Picture a surface that is greasy and strongly acidic at once. On this target, leucines, methionines and a valine share their helices with a run of aspartates, and the loops beside them mix arginines with still more aspartates. A binder has to bury oily side chains there without leaving charges unanswered, and without setting like against like. The target was a DNA polymerase beta domain protein region from Bacteria, and the binder was a 93-residue minibinder. Everything here, structures and outcomes alike, is a structure prediction model's opinion of the interface; none of it was measured at the bench.

The target's sequence: MTPSIESDPILRAFLERIASVRPLIKRIVLFGSRARGTHRSDSDYDVLLVVSRKDDALLDVLYDAVMDVLLEHGRLVSLKVFPEREFSRLQSLRSPFMEHVNREGVLIG

The binder we started from: MSEEEREREEELLAEAASFALKLIARKLRSGDLERARRYARKMAKFLRKQEERGISLPSVVDNFTILQRHFSSPEDREPDPELLEALRKFLGE

Here is the predicted structure of the unmutated complex.
Amino acid sequence: MTPSIESDPILRAFLERIASVRPLIKRIVLFGSRARGTHRSDSDYDVLLVVSRKDDALLDVLYDAVMDVLLEHGRLVSLKVFPEREFSRLQSLRSPFMEHVNREGVLIG
Amino acid sequence: MSEEEREREEELLAEAASFALKLIARKLRSGDLERARRYARKMAKFLRKQEERGISLPSVVDNFTILQRHFSSPEDREPDPELLEALRKFLGE
Repeated sequence: MTPSIESDPILRAFLERIASVRPLIKRIVLFGSRARGTHRSDSDYDVLLVVSRKDDALLDVLYDAVMDVLLEHGRLVSLKVFPEREFSRLQSLRSPFMEHVNREGVLIG
Repeated sequence: MSEEEREREEELLAEAASFALKLIARKLRSGDLERARRYARKMAKFLRKQEERGISLPSVVDNFTILQRHFSSPEDREPDPELLEALRKFLGE
């Protein structure tokens, strides 16, 4: 993880607000323009989460964090949430989305 | 800031705020009125902050105004049909 990504206040705020469910999250991956370094200052944060199980209680915490960061900092953390089994299946299919994530994604948690 | 840069920021803020409205809509549809009300208060603060910067988000404000009619009533009031229809459009249903 690059120093600029590690110190990014938006990502830090998001990660802090999801700390209560961190044990249910297998991977947190930044992708898209911010992972590539081609972003504008106002670009979204594209974040992929691989989770044990995609249930309502987990999603509530995740989207509470998205809402708080959005309204406090003016930046959107755009989530892609996959159960571990589904993520593994998508990787085996080598979808264009998964090739993009594998090539340029940055593990941030 | 150039006019093109300002217009782009306004578009991004409108898209982000519309996403926040979808989150509020999801909570209203699921019956979580406490979270919906909390998010609506944060949205109102966000929109006031943008107005102070001279940024207008008219479609967001129109839809949020519909939501605000519900939050001026007792907390356990169910959303009216007009609000529910607007929420379904945001959710893509």

Two binder helices did the work. On the first, F19, A20 and L23 packed against the target's Y63, M67 and L76, while K27 paired with D60. On the second, R35, R38, Y39 and K42 faced the acidic row D60, D64 and D68, and F46 sat on L71. Each mutant was compared with the baseline, meaning the best design so far.

Consider A16->K, on the binder's first helix. Relative to the baseline, the predicted affinity for the target was raised, and by a large margin. A16 had only packed on the target's L70. K16 kept that contact, added L76, and hydrogen-bonded to the backbone of G74. Lysine probably suited the spot because its long chain can lie on leucines while its charged end stays with polar groups. This mutant became the baseline.

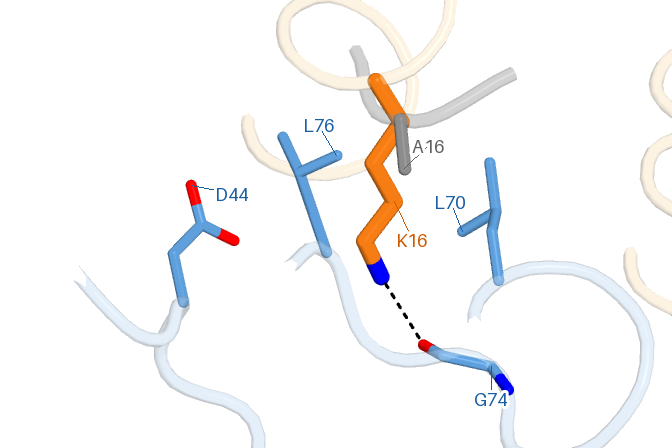
A16->K, with the old side chain in gray, the new one in orange, and the target's D44, L70, G74 and L76 in blue. Only one of the repeated predictions is pictured each time, with dashes for its possible hydrogen bonds; the discussion ignores those that don't recur across predictions.

Next came R8->A, near the start of the same helix. Per the model, this edit probably impaired recognition of the target, and severely. In the baseline, R8 formed a salt bridge with the target's D42 and packed on R40, despite the like charge there. The model could not settle on a placement for the mutant, so there were no new contacts to read. Alanine has neither the charge nor the length to replace arginine, which may be the reason. The baseline stood.

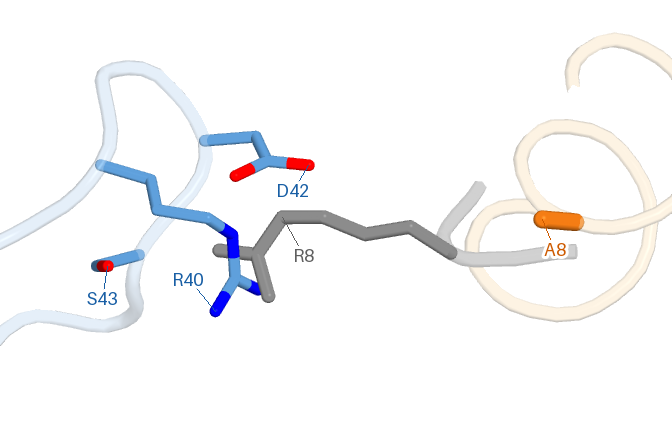
R8->A beside the target's R40, D42 and S43.

We stayed at that position with R8->V. It was likely, relative to the baseline, detrimental to binding the target, though by a plainer margin than alanine. V8 made no steady contact with the target, so the D42 salt bridge and the packing on R40 were both gone. Farther along the helix, F19 also lost its packing on V66. Valine is oily but short and uncharged, a plausible mismatch for a charged loop. The edit was dropped.

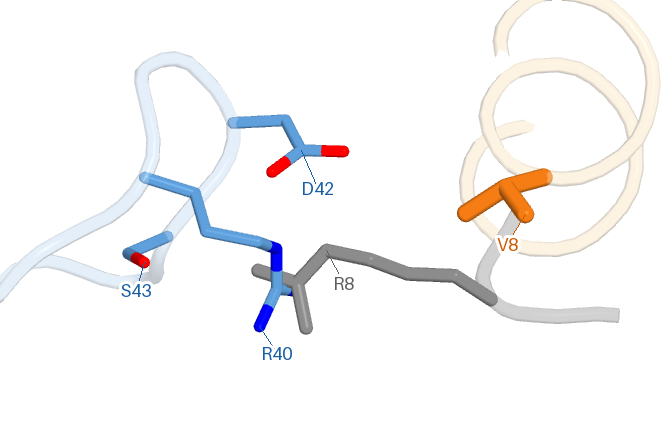
R8->V beside the target's R40, D42 and S43.

On the second helix we tried R35->Y. In terms of binding, the prediction was a large step backward from the baseline. R35 had packed on the target's D60 and D64 and bridged both with its charge. With tyrosine there, the predicted complex was too uncertain to interpret. Tyrosine can hydrogen-bond, but it brings no positive charge to two aspartates, and that may be what hurt. R35 was kept.

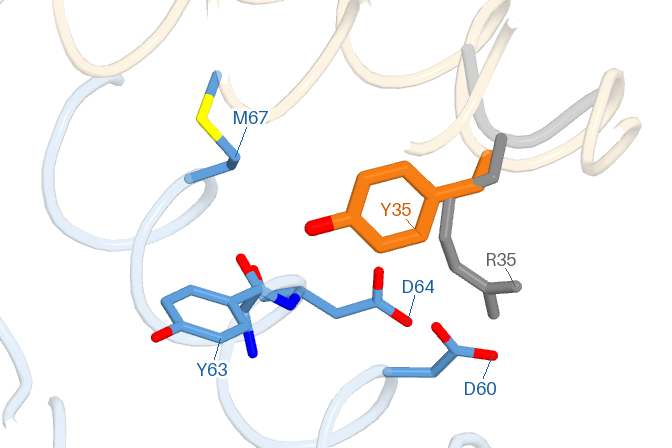
R35->Y, laid onto the earlier design's pose, with the target's D60, Y63, D64 and M67.

Then E9->Y, back on the first helix. Engineered into the baseline, this mutation was predicted to loosen binding to the target a great deal. E9 had sat near the target's D42, negative beside negative, so removing it might have looked harmless. Yet the model gave no trustworthy arrangement for Y9, and the old contact doesn't explain why. The baseline was unchanged.

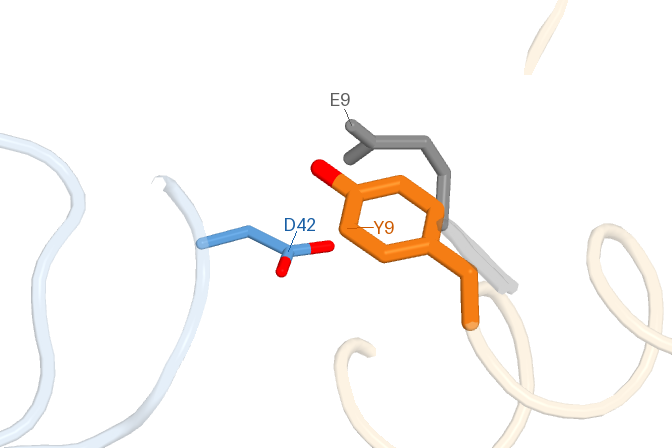
E9->Y near the target's D42.

Consider Y39->L, in the middle of the second helix. Relative to the baseline, the predicted affinity for the target was sharply lowered. Y39 had done two jobs, hydrogen-bonding to the target's D64 and packing on D64 and M67. The mutant had no reliably predicted pose. Leucine could in principle still offer grease to M67, but it cannot hydrogen-bond to an aspartate, which may be the cost. Y39 stayed.

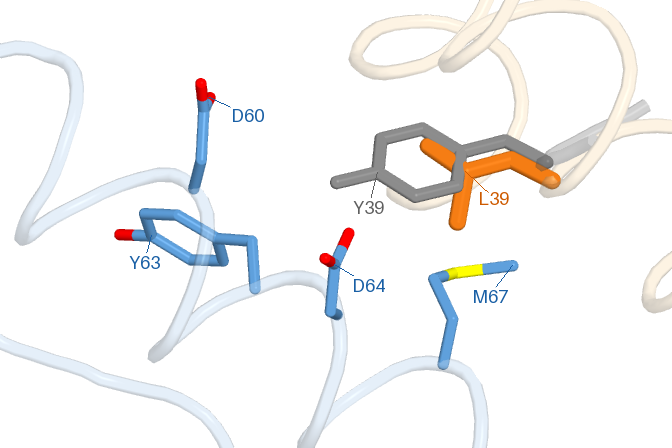
Y39->L, laid onto the earlier design's pose, with the target's D60, Y63, D64 and M67.

Farther down that helix we made F46->Y, which adds a single hydroxyl. Per the model, it probably impaired recognition of the target, again by a wide margin. F46 had only grazed the target's L70, L71 and G74, and Y46 packed on L71, so locally the contact looked no poorer. Elsewhere, R8 lost its packing on R40. The polar hydroxyl may sit badly among leucines, but these contacts don't account for so large a drop. We went back to phenylalanine.

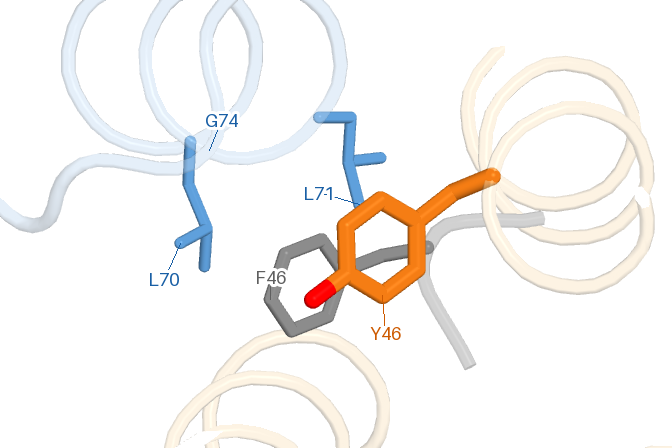
F46->Y near the target's L70, L71 and G74.

A20->F was next, on the face of the first helix. It was likely, relative to the baseline, strongly detrimental to binding the target. A20 was small and packed on the target's M67. With phenylalanine in its place, the model no longer committed to a binding mode. The simplest guess is size: a bulky ring where only a methyl group had fitted. Alanine was retained.

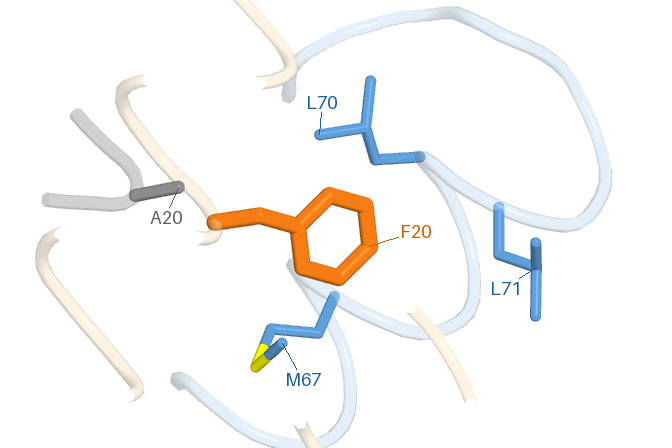
A20->F near the target's M67, L70 and L71.

R38->W swapped a charge for a large aromatic on the second helix. In terms of binding, it was predicted to be a step backward from the baseline, a clear one but not among the largest. R38 had bridged the target's D64, whereas W38 merely packed on it. K42 gained packing on D68 and M43 gained packing on L71, while F19 lost V66. An aspartate probably prefers a positive partner to a neutral ring, and the gains nearby did not make up for it. R38 remained.

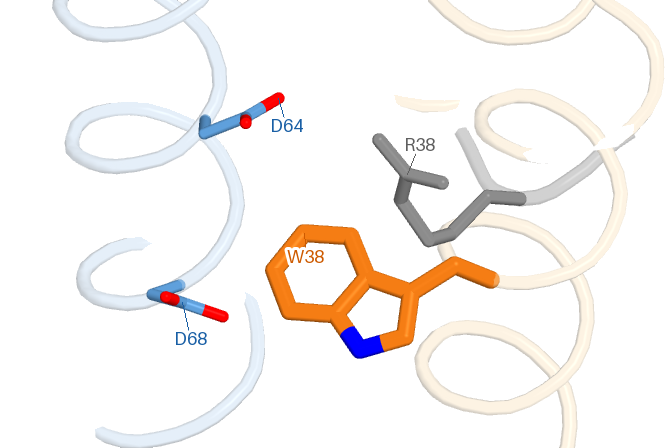
R38->W near the target's D64 and D68.

We returned to the tyrosine with Y39->V. Engineered into the baseline, this mutation was predicted to loosen binding to the target by a large margin. The hydrogen bond to D64 and the packing on D64 and M67 had no visible successor, since no dependable pose emerged. Valine, like leucine, is oily and cannot hydrogen-bond through its side chain, so the same inference fits both. Y39 was left in place.

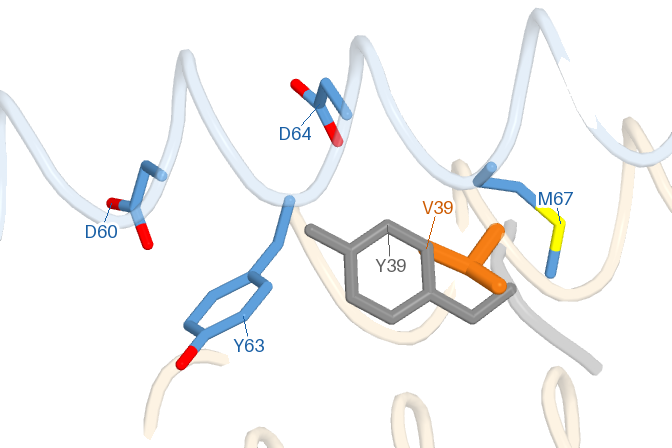
Y39->V near the target's D60, Y63, D64 and M67.

Consider R8->Q, which keeps some length and polarity but gives up the charge. Relative to the baseline, the predicted affinity for the target was lowered substantially. Q8 just grazed R40, the salt bridge with D42 was missing, and F19 again lost V66. Glutamine is polar but neutral, so it probably could not replace the ionic pairing. The baseline kept its arginine.

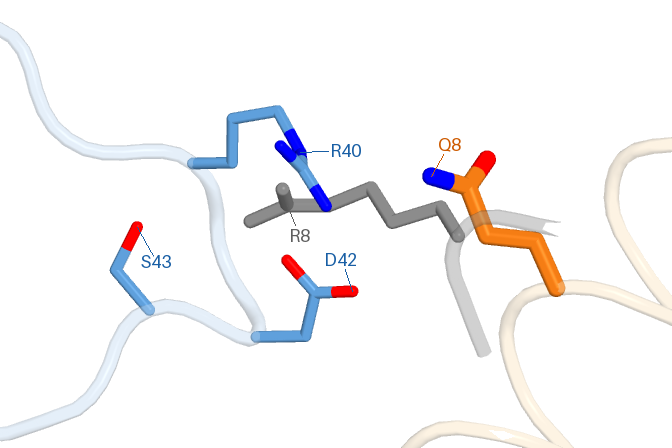
R8->Q beside the target's R40, D42 and S43.

E15->R reversed a charge on the first helix. Per the model, it probably impaired recognition of the target, by a moderate margin. On paper the chemistry improved: E15 had sat near the target's D44, like beside like, and R15 formed a salt bridge with it. K27 also gained a bridge to D64, and M43 gained packing on L71. Against that, R8 lost its packing on R40 and R35 lost its packing on D60. Those losses may matter, but the contacts don't settle it. E15 was restored.

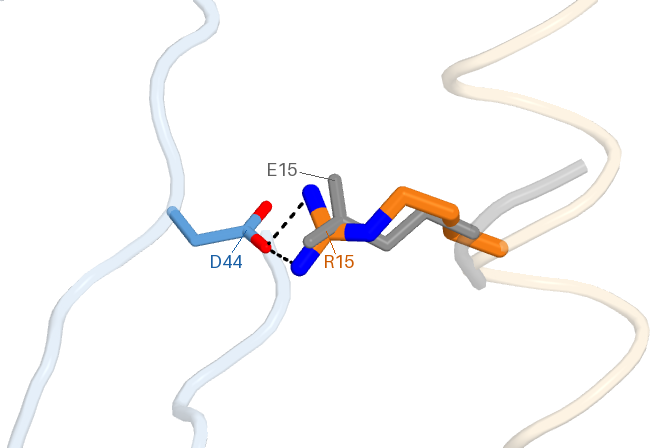
E15->R near the target's D44.

Near the end of the first helix we tried K27->H. It was likely, relative to the baseline, detrimental to binding the target, and heavily so. K27 had held a salt bridge with D60, and the mutant came back without a confident placement. Histidine is shorter and often uncharged, so it may have been a weak partner for an aspartate. Lysine stayed in the baseline.

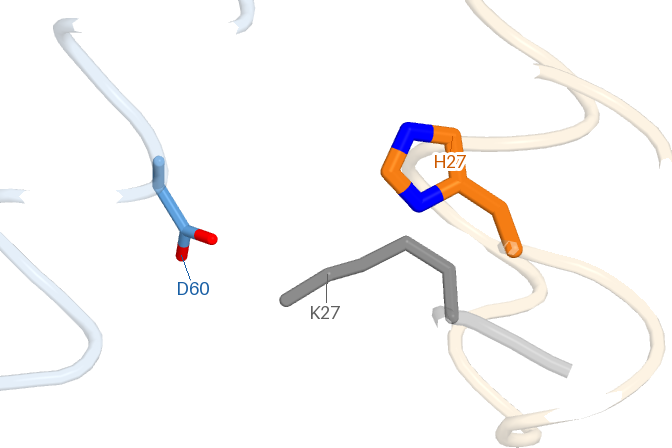
K27->H near the target's D60.

A20->Y put another ring at the small position. In terms of binding, it was predicted to be a long step backward from the baseline. The alanine's packing on M67 gave way to a complex the model could not resolve. Tyrosine is as bulky as phenylalanine, and its hydroxyl brought no evident rescue, so size is again the likeliest reason. A20 was kept.

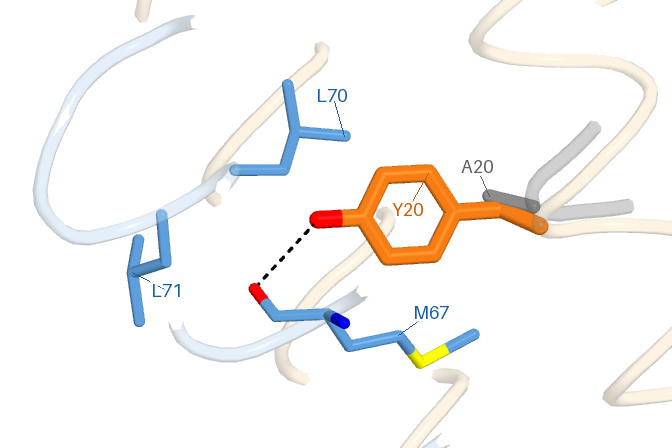
A20->Y near the target's M67, L70 and L71.

K42->D reversed a charge on the second helix, facing the acidic row. Engineered into the baseline, this mutation was predicted to tighten binding to the target, and strongly. That is surprising locally: K42 had bridged D68 and packed on L71, and D42 kept only the packing. The change showed up elsewhere. R26, on the first helix, gained salt bridges with the target's D56 and D60 and a hydrogen bond to the backbone of D56, while R35 let go of D60. Those new ionic contacts may explain the gain, though how position 42 brought them about isn't visible. This mutant became the baseline.

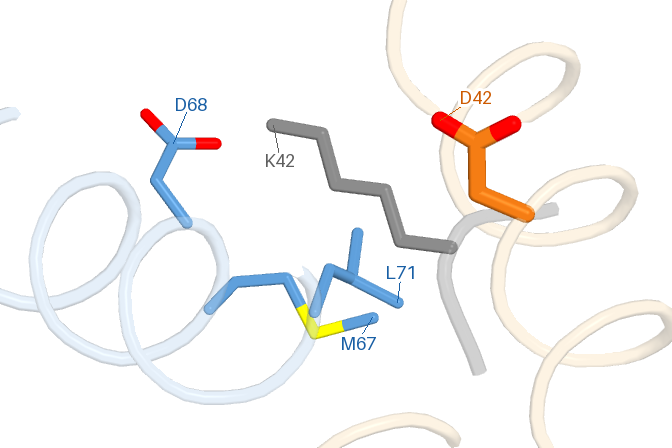
K42->D near the target's M67, D68 and L71.

On that new baseline, consider R8->Y. Relative to it, the predicted affinity for the target was neither raised nor lowered. R8 now hydrogen-bonded to S43 as well as bridging D42 and packing on R40. Y8 gave up the ionic pairing but packed on both R40 and D42. A broad aromatic ring can lie against an arginine, which may have balanced the lost charge. With no gain, the edit was not carried forward.

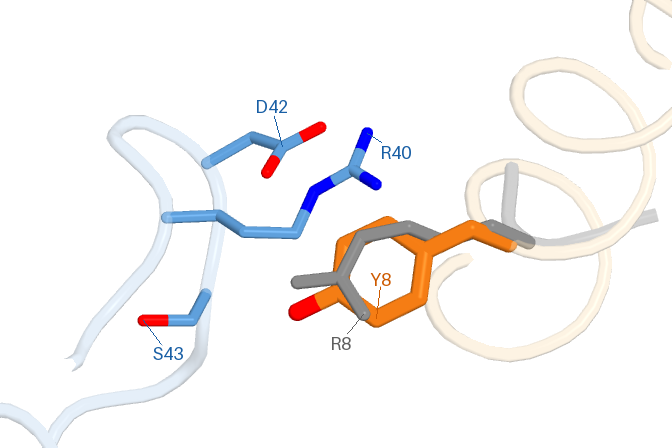
R8->Y beside the target's R40, D42 and S43.

Then K22->M, on the first helix. Per the model, it probably left recognition of the target intact. K22 had made no steady contact, while M22 packed on the target's Y63. An oily side chain against an aromatic one is sensible chemistry, but here it bought nothing measurable in the prediction. The baseline kept K22.

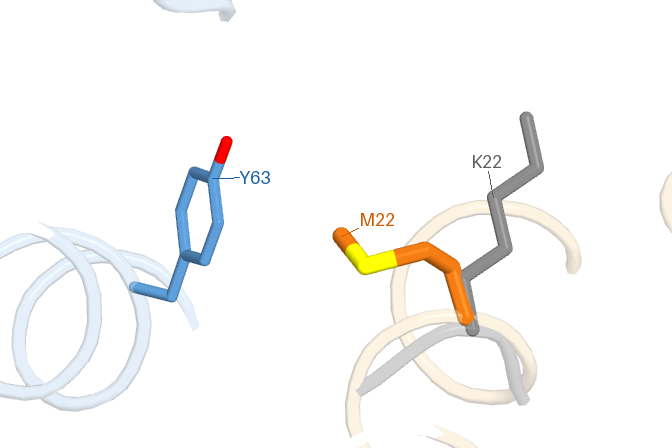
K22->M near the target's Y63.

We repeated K27->H, now in the presence of D42. This time it was likely, relative to the baseline, neutral for binding the target. K27 had bridged both D60 and D64; H27 hydrogen-bonded to D64, and Y39 gained packing on D64. Perhaps R26, by now paired with D60, made the lysine less critical, but that is only an inference. The baseline stayed as it was.

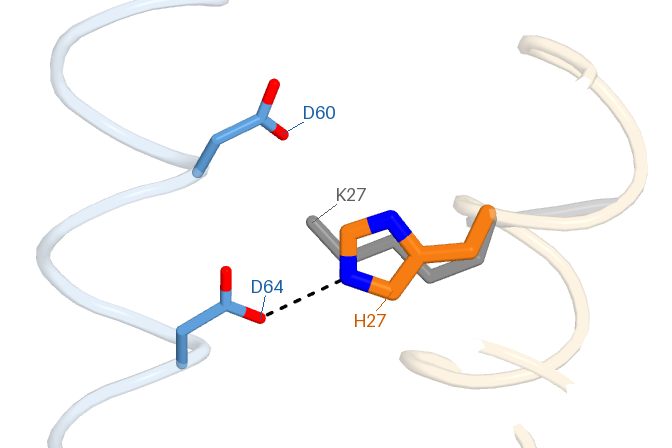
K27->H near the target's D60 and D64.

So the overall best was the starting design with two edits, A16->K and K42->D, predicted to bind far better than the start.

The final sequence: MSEEEREREEELLAEKASFALKLIARKLRSGDLERARRYARDMAKFLRKQEERGISLPSVVDNFTILQRHFSSPEDREPDPELLEALRKFLGE

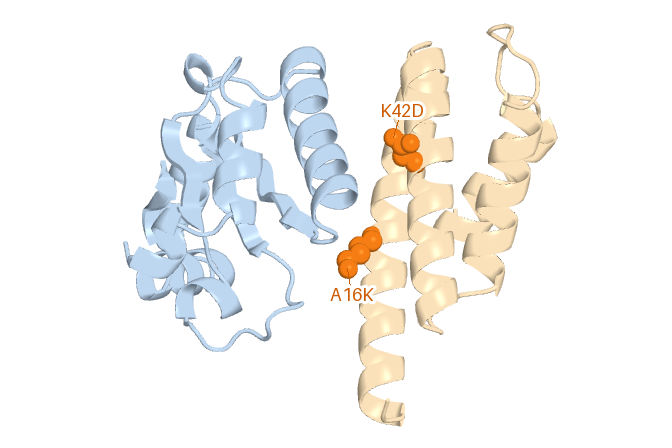
The whole final complex, with the target in pale blue, the binder in pale orange, and the side chains that differ from the start shown as orange spheres.

What does this target seem to want from a binder? The predictions favor positive charge facing the helix aspartates: R26 toward D56 and D60, R35 toward D64, and K27 toward both D60 and D64, though histidine was tolerated at 27 once D42 was in place. They favor a tyrosine at 39, which both hydrogen-bonds to D64 and packs on M67; leucine and valine failed there. They favor a small residue at 20, against M67, and oily F19 and L23 around Y63 and M67. At 16, a long lysine that spans L70 and reaches the backbone of G74 did better than alanine. At 8, near R40 and D42, arginine served well and tyrosine matched it on the later baseline, while alanine, valine and glutamine all fell short.

The things to avoid, on the same evidence, are bulky rings at 20, a neutral aromatic in place of R35 or R38, and a hydroxyl added to F46. Charge matching alone was not a safe guide: E15->R gained a salt bridge and was predicted to be worse, while K42->D gave one up and was predicted to be much better. It pays to look at the whole interface before trusting any single contact.